Swapping residues in an antibody Fv against a Pseudomonas lipoprotein

The chemical problem at this site on the Pseudomonas lipoprotein was how to cover greasy and charged surface at the same time. Its strands presented leucine, valine and proline alongside glutamate, aspartate, lysine and arginine. A binder had to bury the hydrocarbon while leaving each nearby charge either a partner or access to water.

The target sequence: MTESKHWTATQTDTLLRVEATVTVANPGVTPLLVPSRIQDKSSNLNLDLVLEQEDGIHLAVMTDKPVVFEKDFGYPVRLVVVLHDGKAIETLRVNAQH

The starting Fv: VH: EVQLLESGGGLVQPGGSLRLSCAASGFTFSYAVMSWVRQAPGKGLEWVSAIFWYDGSTYYADSVKGRFTISRDNSKNTLYLQMNSLRAEDTAVYYCAKGIGNLMAFGFWGQGTLVTVSS VL: DIQMTQSPSSLSASVGDRVTITCRASQSNSIFYNWYQQKPGKAPKLLIYALNWLQSGVPSRFSGSGSGTDFTLTISSLQPEDFATYYCQQKHRQRVTFGQGTKVEIK

Here is the predicted structure of the unmutated complex.
């Protein structure tokens, strides 16, 4: 149901930036990327894609919206796994830059 | 290297107006949320308003809705708060804050600018 | 409207003590709970976001936890630089509410 595209993950020095475009069911939906509560013990990062619906009546018009996650890490992040409703929807190799 | 610098505070009479500015630098963002948060002297933090950079959508606390307008100028990388119909309870230090990406978790703050509303 | 009740409003503690500060939200929210530290005359500093994630540069003695409407900030071993006022914050549908604050003082 929820589609996403143009995923990128880049770490410049210590700063990790993960970006994408998310197609949401109506303009009242806001996509957010937050760290998952449970992380594995590797250099991987798990993020949750959360969709937050505003109250009221919204036209059922599929809308593309951007989402961004940023955080400094003191180590190279190798993979980012994006989860939605507990299911992995993307696995991204982090592009290291300096 | 994110830097936020507020300006435009001062003394104003009730019913008056002020425009606050926040000059932002040191980051590249497309979809950040920017916010104003205020703190009355000796009191806690109170969220005022937010704007999402990419689509310009705006949100306000009930205490300021209809009186305050948040806006931005992308060519100047500057956030604004237009404050009209000011009241004594609006007296506060006003902080400019930047969210982590488009989250409303404010990882970066300016030093604040004081607004005093007094007869 | 979401109400945030932070407790205690103040506490006295010694260096080395374990300190716990609690916030209760009037409505449940999934993961949009944040914690800030503020020292006199300074802007607030984000400590923890998304319930339990440390912001970069924040010491590991700070931790966040909680479920439902109750969530906590814990300082496992209080240090001299930790005497400050702490605020919880919830986000719900692009609106933000702060708790009233907890002043942590040296005993």
């Amino acid at each position: 149901m929820t589609e996403s595209k143009h995923w990128t993950a880049t770490q410049t020095d210590t700063l990790l930036r993960v970006e994408a475009t998310v197609t949401v069911a109506n303009p009242g939906v806001t996509p957010l990327l937050v760290p998952s509560r449970i992380q594995d013990k590797s250099s991987n990062l798990n993020l949750d894609l959360v969709l937050e619906q505003e109250d009221g009546i919204h036209l059922a018009v599929m809308t593309d919206k951007p989402v961004v996650f940023e955080k400094d890490f003191g180590y190279p992040v190798r993979l980012v796994v994006v989860l939605h409703d507990g299911k992995a929807i993307e696995t991204l190799r982090v592009n290291a830059q300096h | 290297e994110v830097q936020l610098l507020e300006s435009g505070g001062g003394l104003v009479q009730p019913g008056g107006s002020l425009r606050l500015s926040c000059a932002a630098s040191g980051f590249t963002f497309s979809y950040a949320v920017m916010s104003w948060v205020r703190q009355a002297p000796g009191k806690g933090l109170e969220w005022v308003s937010a704007i999402f950079w990419y689509d310009g959508s705006t949100y306000y606390a009930d205490s300021v809705k209809g009186r305050f307008t948040i806006s931005r100028d992308n060519s100047k990388n500057t956030l604004y708060l237009q404050m009209n119909s000011l009241r004594a309870e609006d007296t506060a230090v006003y902080y400019c804050a930047k969210g982590i990406g488009n989250l409303m978790a404010f990882g970066f703050w300016g030093q604040g600018t004081l607004v005093t509303v007094s007869s | 409207d979401i109400q945030m009740t932070q407790s205690p409003s103040s506490l006295s503690a010694s260096v080395g003590d374990r300190v716990t500060i609690t916030c209760r939200a009037s409505q449940s929210n999934s993961i949009f709970y944040n914690w800030y530290q503020q020292k006199p005359g300074k802007a607030p500093k984000l400590l923890i976001y998304a319930l339990n994630w440390l912001q970069s540069g924040v010491p590991s003695r700070f931790s966040g936890s909680g479920s439902g409407t109750d969530f906590t900030l814990t300082i496992s071993s209080l240090q001299p630089e930790d005497f400050a006022t702490y605020y919880c914050q919830q986000k719900h549908r692009q609106r933000v509410t702060f708790g009233q604050g907890t002043k942590v003082e040296i005993k």

Every structure and binding outcome here came from computation, not experiment. Binder residues are labelled heavy or light, numbering is sequential along each chain, and the template means the best design at the time of a trial.

At the start, heavy L103 and light F32 rested on target L32, with heavy L103 also reaching target V34. Light W53 lay against target P35, Q39, L45 and K71. Salt bridges joined heavy K98 to target E70, light K91 to target E52, and light R93 to target D55.

Trial 1. With heavy L103->N made in CDR-H3, the binder was predicted to bind the target worse. Leucine had nestled against target L32 and V34, whereas asparagine only grazed target L32, L33 and V34. Hydrogen bonds from light S30 to target R37 and from light S56 to target D72 also disappeared, as did the contact of heavy Y54 with target K65. A polar amide was probably a poor substitute for hydrocarbon on this greasy patch, and leucine stayed.

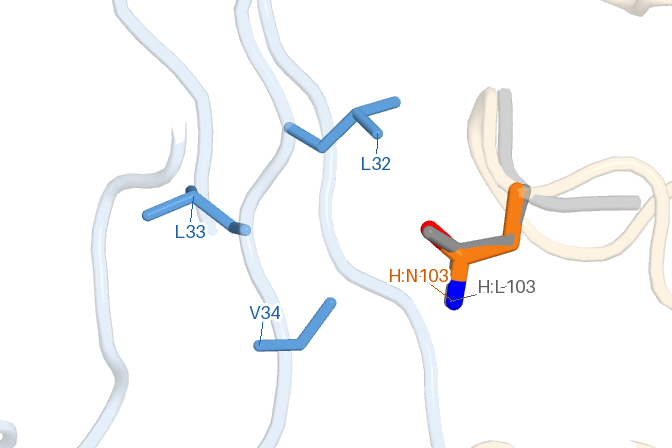
Heavy L103->N, with the old side chain in gray, the new one in orange, and target L32, L33 and V34 in blue. Throughout, dashed lines are the polar contacts of just the one model drawn; the text counts only contacts that most of the models share.

Trial 2. When it came to heavy I100->R, also in CDR-H3, predicted binding got worse. Isoleucine had only brushed target E70. An arginine near that carboxylate might have formed a salt bridge, but the variant could not be placed on the target with confidence, so there were no reliable contacts to explain the loss. The template kept isoleucine.

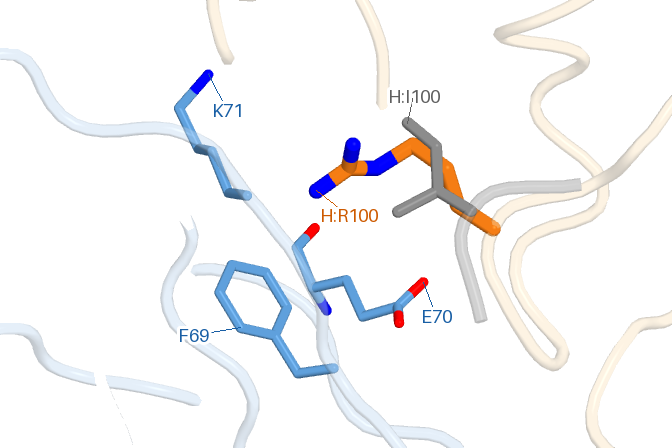
Heavy I100->R, with the variant laid onto the earlier design's pose beside target F69, E70 and K71.

Trial 3. The modelled complex with the heavy Y31->F variant held together about as tightly as the template's. This CDR-H1 tyrosine had made no consistent contact, and phenylalanine merely skimmed target R17, while the backbone of light S30 lost its hydrogen bond to target R37. The hydroxyl apparently mattered little in this setting, and the swap was not kept.

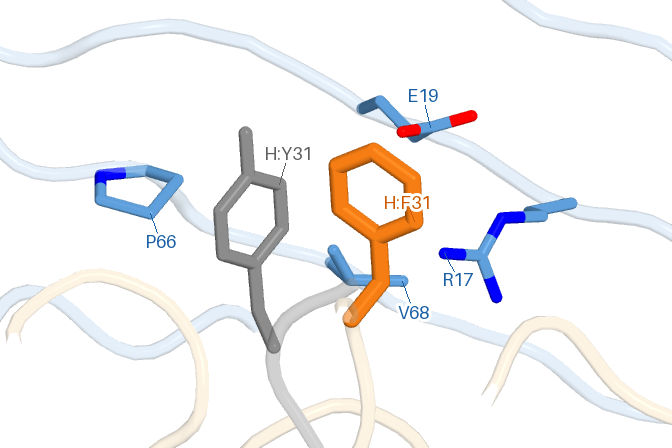
Heavy Y31->F, shown with target R17, E19, P66 and V68.

Trial 4. The light L54->I variant looked like neither a better nor a worse binder than the template in the prediction. This CDR-L2 residue hydrogen bonded to target K71 through its backbone both before and after. Moving a branch in the side chain would not be expected to disturb such a bond. Leucine remained.

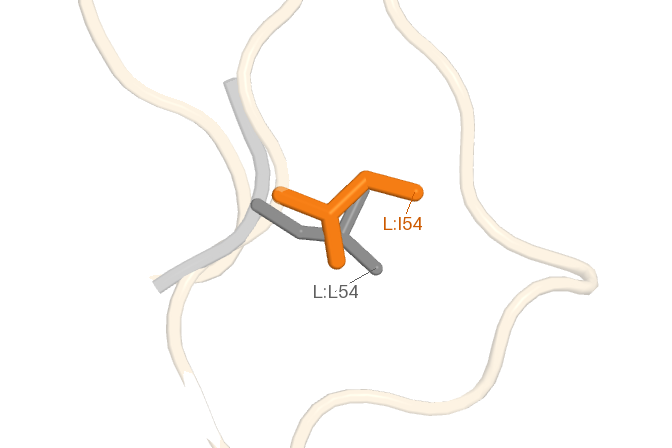
Light L54->I, with no target residue close enough to be drawn.

Trial 5. Once heavy Y31->I was made, the binder was expected to bind the target better. Where tyrosine had lacked a steady contact, isoleucine just reached target R17, and heavy W53 in CDR-H2 gained packing against target V68. Since phenylalanine had made no real difference, the smaller, branched side chain may have helped indirectly by letting the neighboring loop settle. This variant became the template.

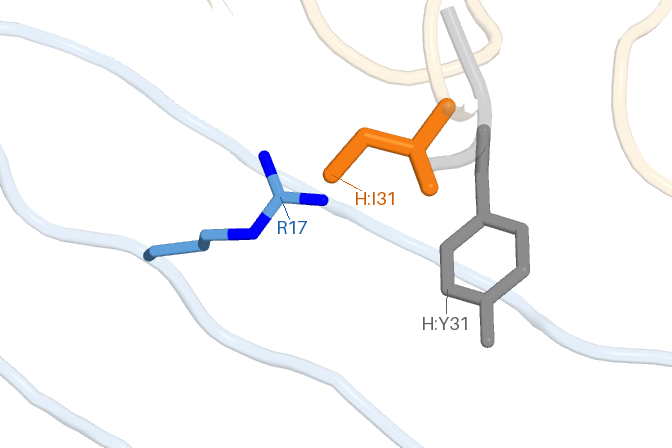
Heavy Y31->I near target R17, with the old binder laid onto the new pose.

Trial 6. As for heavy G101->A in CDR-H3, computed binding got far worse. The glycine backbone had hydrogen bonded to target E70, and the alanine variant gave no trustworthy bound arrangement. So large a penalty for a methyl group suggested either very little room or a backbone shape that only glycine adopts easily, though neither could be confirmed. Glycine was retained.

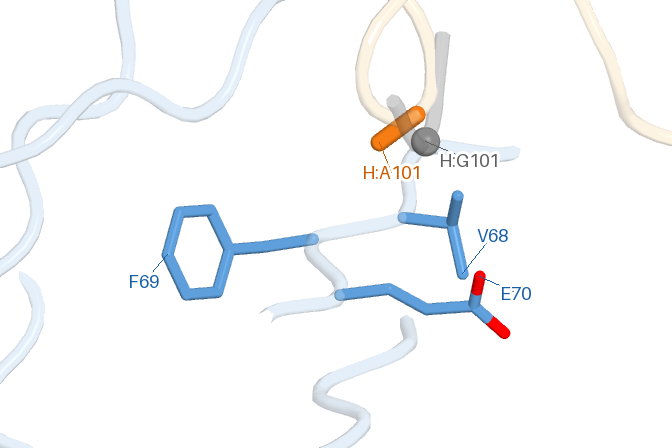
Heavy G101->A, shown with target V68, F69 and E70.

Trial 7. The complex between the target and the heavy G101->E variant was predicted to be far weaker than the template's. Its placement was again uncertain, leaving the fate of the backbone bond to target E70 unknown. Repulsion between the glutamates could have contributed, but neutral alanine had also done badly, so losing glycine was the simpler explanation. The swap was dropped.

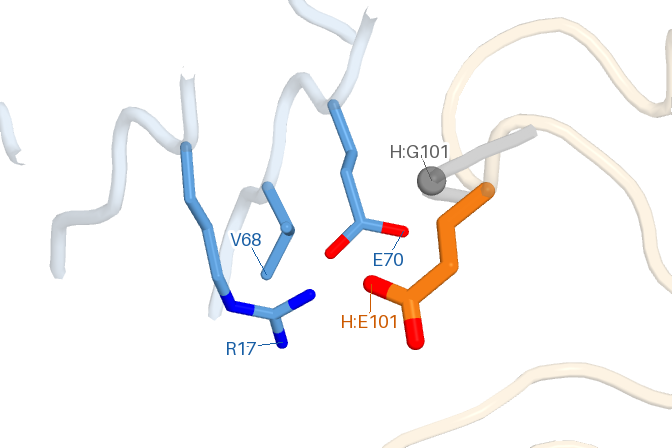
Heavy G101->E, shown with target R17, V68 and E70.

Trial 8. The heavy D55->G variant looked like a better binder than the template when modelled. Neither residue at this CDR-H2 position held a lasting contact with the target, and the only addition was light R93 leaning on target Q53. Glycine may have relaxed the loop, or shedding a negative charge may have suited this rather acidic site, but the contacts did not settle the matter. The swap was carried forward.

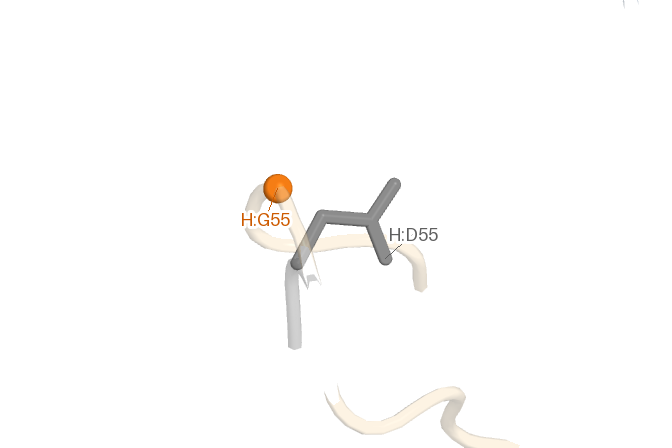
Heavy D55->G, with no target residue near enough to appear.

Trial 9. With heavy K98->G made at the base of CDR-H3, the binder was predicted to bind the target better. Lysine's salt bridge to target E70 vanished, and glycine made no steady contact in its place. Also lost were the backbone bond from heavy G101 to target E70, and the packing of heavy L103 on target L32 and light R93 on target Q53. In exchange, heavy T28 hydrogen bonded to target R17, heavy I31 met target V68, and heavy N102 settled against target L32. Removing the long side chain plausibly let the heavy loops reseat, outweighing a salt bridge that carried its own cost in stripping water from the charges. This became the template.

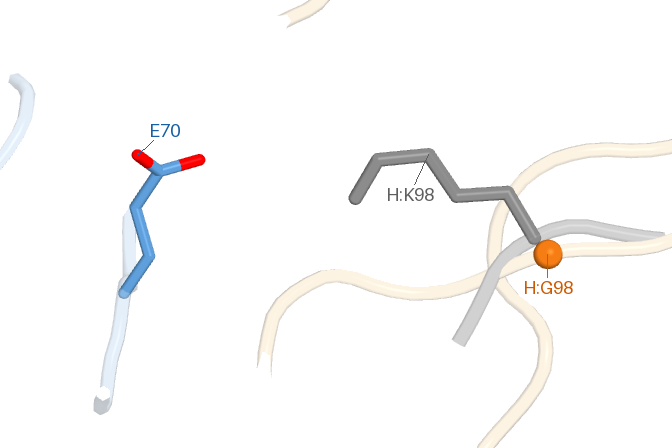
Heavy K98->G, shown with target E70.

Trial 10. When it came to heavy W53->F in CDR-H2, predicted binding got worse. In this template tryptophan rested on target P66. Phenylalanine touched both target P66 and V68, and heavy N102 gained a hydrogen bond to the backbone of target V68, so the contacts did not explain the decline. The larger indole perhaps covered the surface more fully, and it stayed.

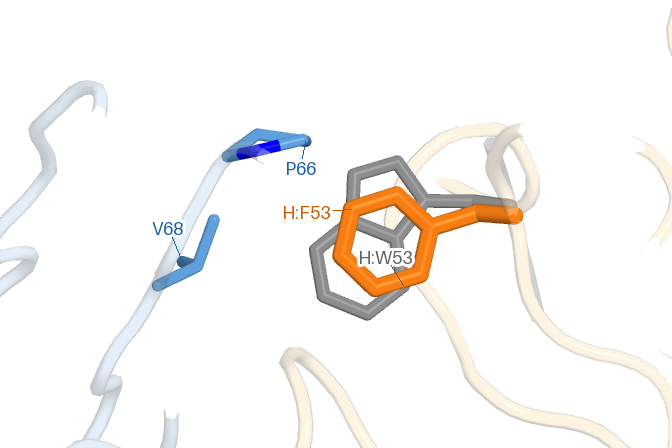
Heavy W53->F, shown with target P66 and V68.

Trial 11. The computed complex with the heavy G101->I variant was far less tight than the template's. Glycine by now only grazed target V68, and isoleucine packed against it. However, heavy I100 came away from target E70, and heavy N102 and light S56 lost their hydrogen bonds to the backbones of target P31 and D72, respectively. Glycine's own bond to target E70 had already gone, so its value more likely lay in its size or flexibility, which also fitted the alanine and glutamate results. The template was unchanged.

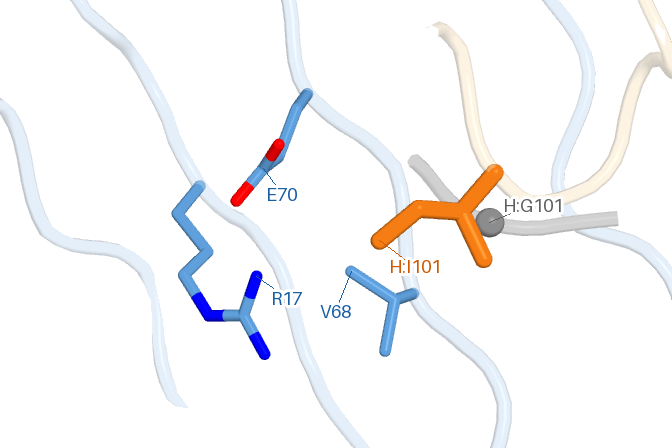
Heavy G101->I, shown with target R17, V68 and E70.

Trial 12. The heavy I31->Y variant, which restored the starting residue, looked about level with the template in predicted binding. Isoleucine had lain against target R17 and V68. Tyrosine kept those contacts and added packing and a hydrogen bond with target E19, for no net gain. Isoleucine's earlier advantage thus seemed to depend on its surroundings, which now included heavy G55 and G98. Isoleucine was kept.

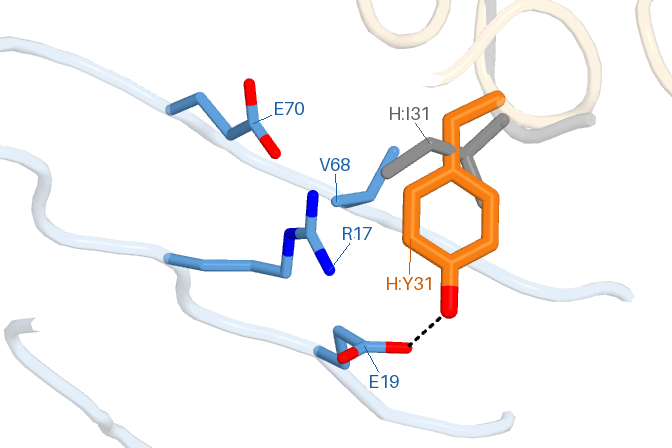
Heavy I31->Y, shown with target R17, E19, V68 and E70.

Trial 13. After heavy F52->S in CDR-H2, the binder was expected to bind the target about equally well. The ring had sat on target T30, while serine found no stable partner. Light Q94 also stopped packing against target T30, and heavy I31 left target R17. Meanwhile heavy N102 picked up target T30, and the backbone of light G66 hydrogen bonded to target R37. These changes may have cancelled out, and phenylalanine remained.

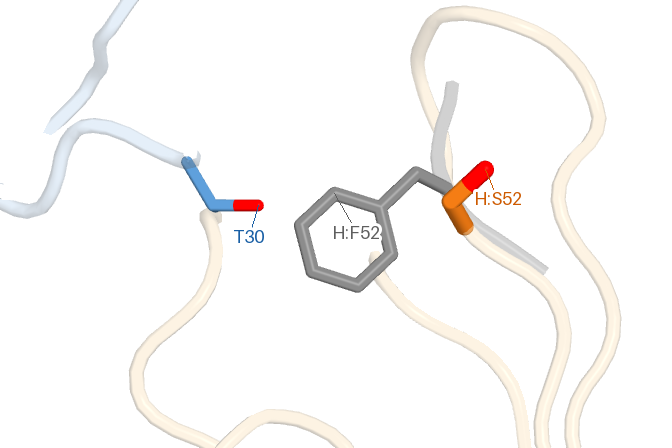
Heavy F52->S, shown with target T30.

Trial 14. As for heavy V33->T in CDR-H1, modelled binding got better. Neither residue engaged the target consistently, and the visible change was light F32 shifting from target L32 to target E52. Threonine has roughly valine's shape with a hydroxyl replacing a methyl, so it may have adjusted how the loops supported each other. The contacts offered no direct explanation. The swap joined the template.

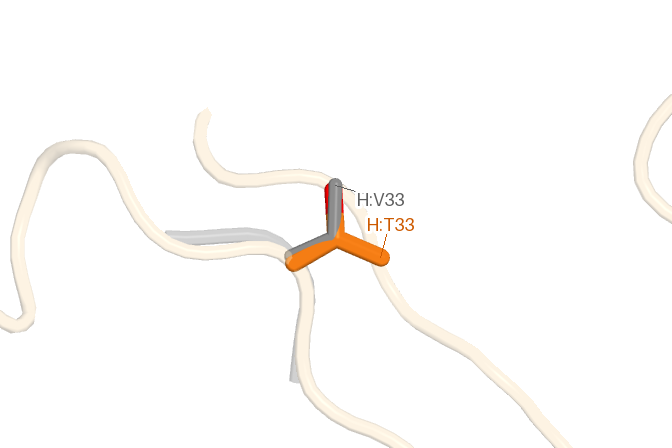
Heavy V33->T, with no target residue within drawing range.

Trial 15. The complex between the target and the light L51->A variant was predicted to be about as tight as the template's. Alanine at this CDR-L2 position still lay against target R37, as leucine had, although light I31 lost touch with target V34. Leucine's extra carbons apparently added little, but shortening it brought no benefit either, and it stayed.

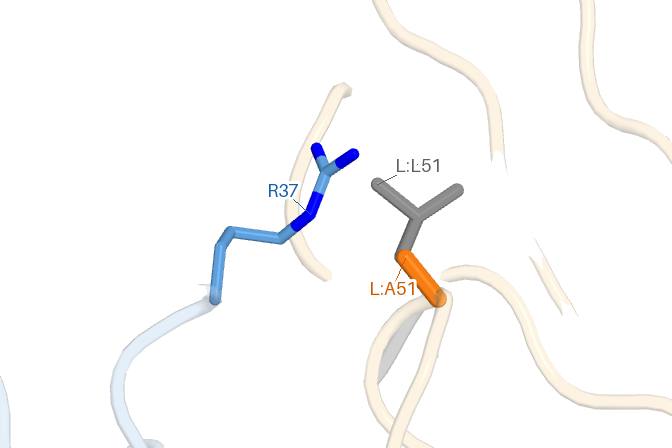
Light L51->A, shown with target R37.

Trial 16. The light L51->G variant looked like neither a stronger nor a weaker binder than the template in the computation. Leucine's packing against target R37 dwindled to a glancing touch with glycine, and light I31 again lost target V34. Together with the alanine result, this suggested that the side chain carried little of the interface. The template stood.

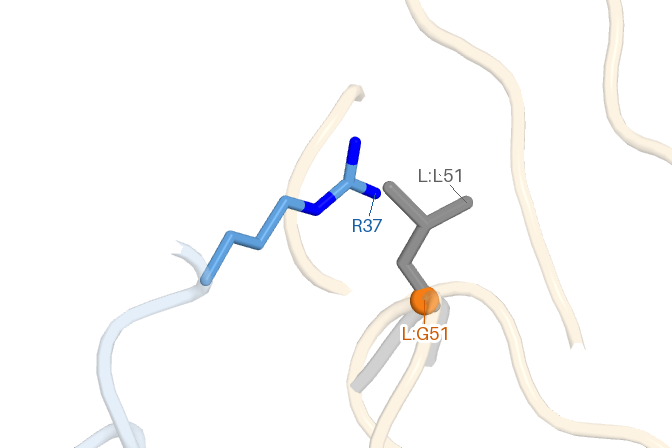
Light L51->G, shown with target R37.

The best design overall was the one from trial 14, which combined heavy Y31->I, V33->T, D55->G and K98->G with an unchanged light chain. It was predicted to bind far better than the start, and its interface was modelled with confidence.

The final Fv: VH: EVQLLESGGGLVQPGGSLRLSCAASGFTFSIATMSWVRQAPGKGLEWVSAIFWYGGSTYYADSVKGRFTISRDNSKNTLYLQMNSLRAEDTAVYYCAGGIGNLMAFGFWGQGTLVTVSS VL: DIQMTQSPSSLSASVGDRVTITCRASQSNSIFYNWYQQKPGKAPKLLIYALNWLQSGVPSRFSGSGSGTDFTLTISSLQPEDFATYYCQQKHRQRVTFGQGTKVEIK

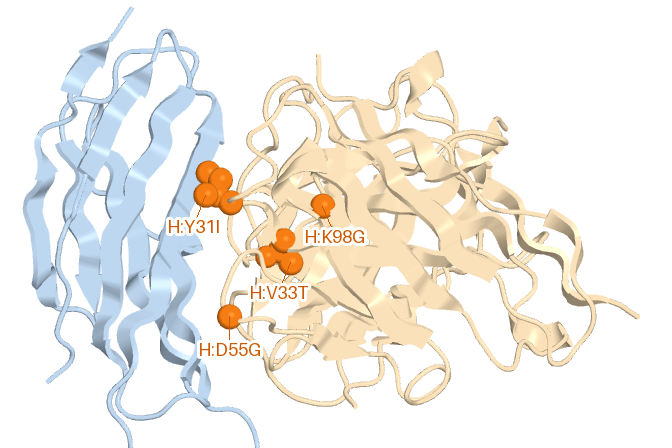
The whole final complex, with the target in pale blue, the binder in pale orange, and side chains that differ from the start as orange spheres.

For this target, the predictions favored hydrophobic cover over the exposed strands. Heavy L103, light I31 and light F32 gathered on target V34, while heavy I31, W53 and I100 covered target V68. Heavy W53 and Y54 lay against target P66, and light Y49, A50 and W53 against target P35. Where these positions were tested, predicted binding favored aliphatic side chains at heavy 100 and 103 and the larger aromatic at heavy 53.

Around that cover, the favored design supplied polar partners. Light K91 and Q94 met target E52, light R93 paired with target D55, and heavy T28 hydrogen bonded to target R17. Heavy N102 and light S56 bonded to the target backbone at P31 and D72. None of these binder residues was swapped, so their individual worth remained untested.

The clearest predicted requirement was glycine at heavy 101. The predictions also favored glycine at heavy 55 and 98 and threonine at heavy 33, all without steady target contact, and were indifferent to the swaps tried at heavy 52, light 51 and light 54. They argued against adding a side chain at heavy 101, putting asparagine at heavy 103 or arginine at heavy 100, shrinking the ring at heavy 53, and keeping heavy K98 just for its salt bridge to target E70.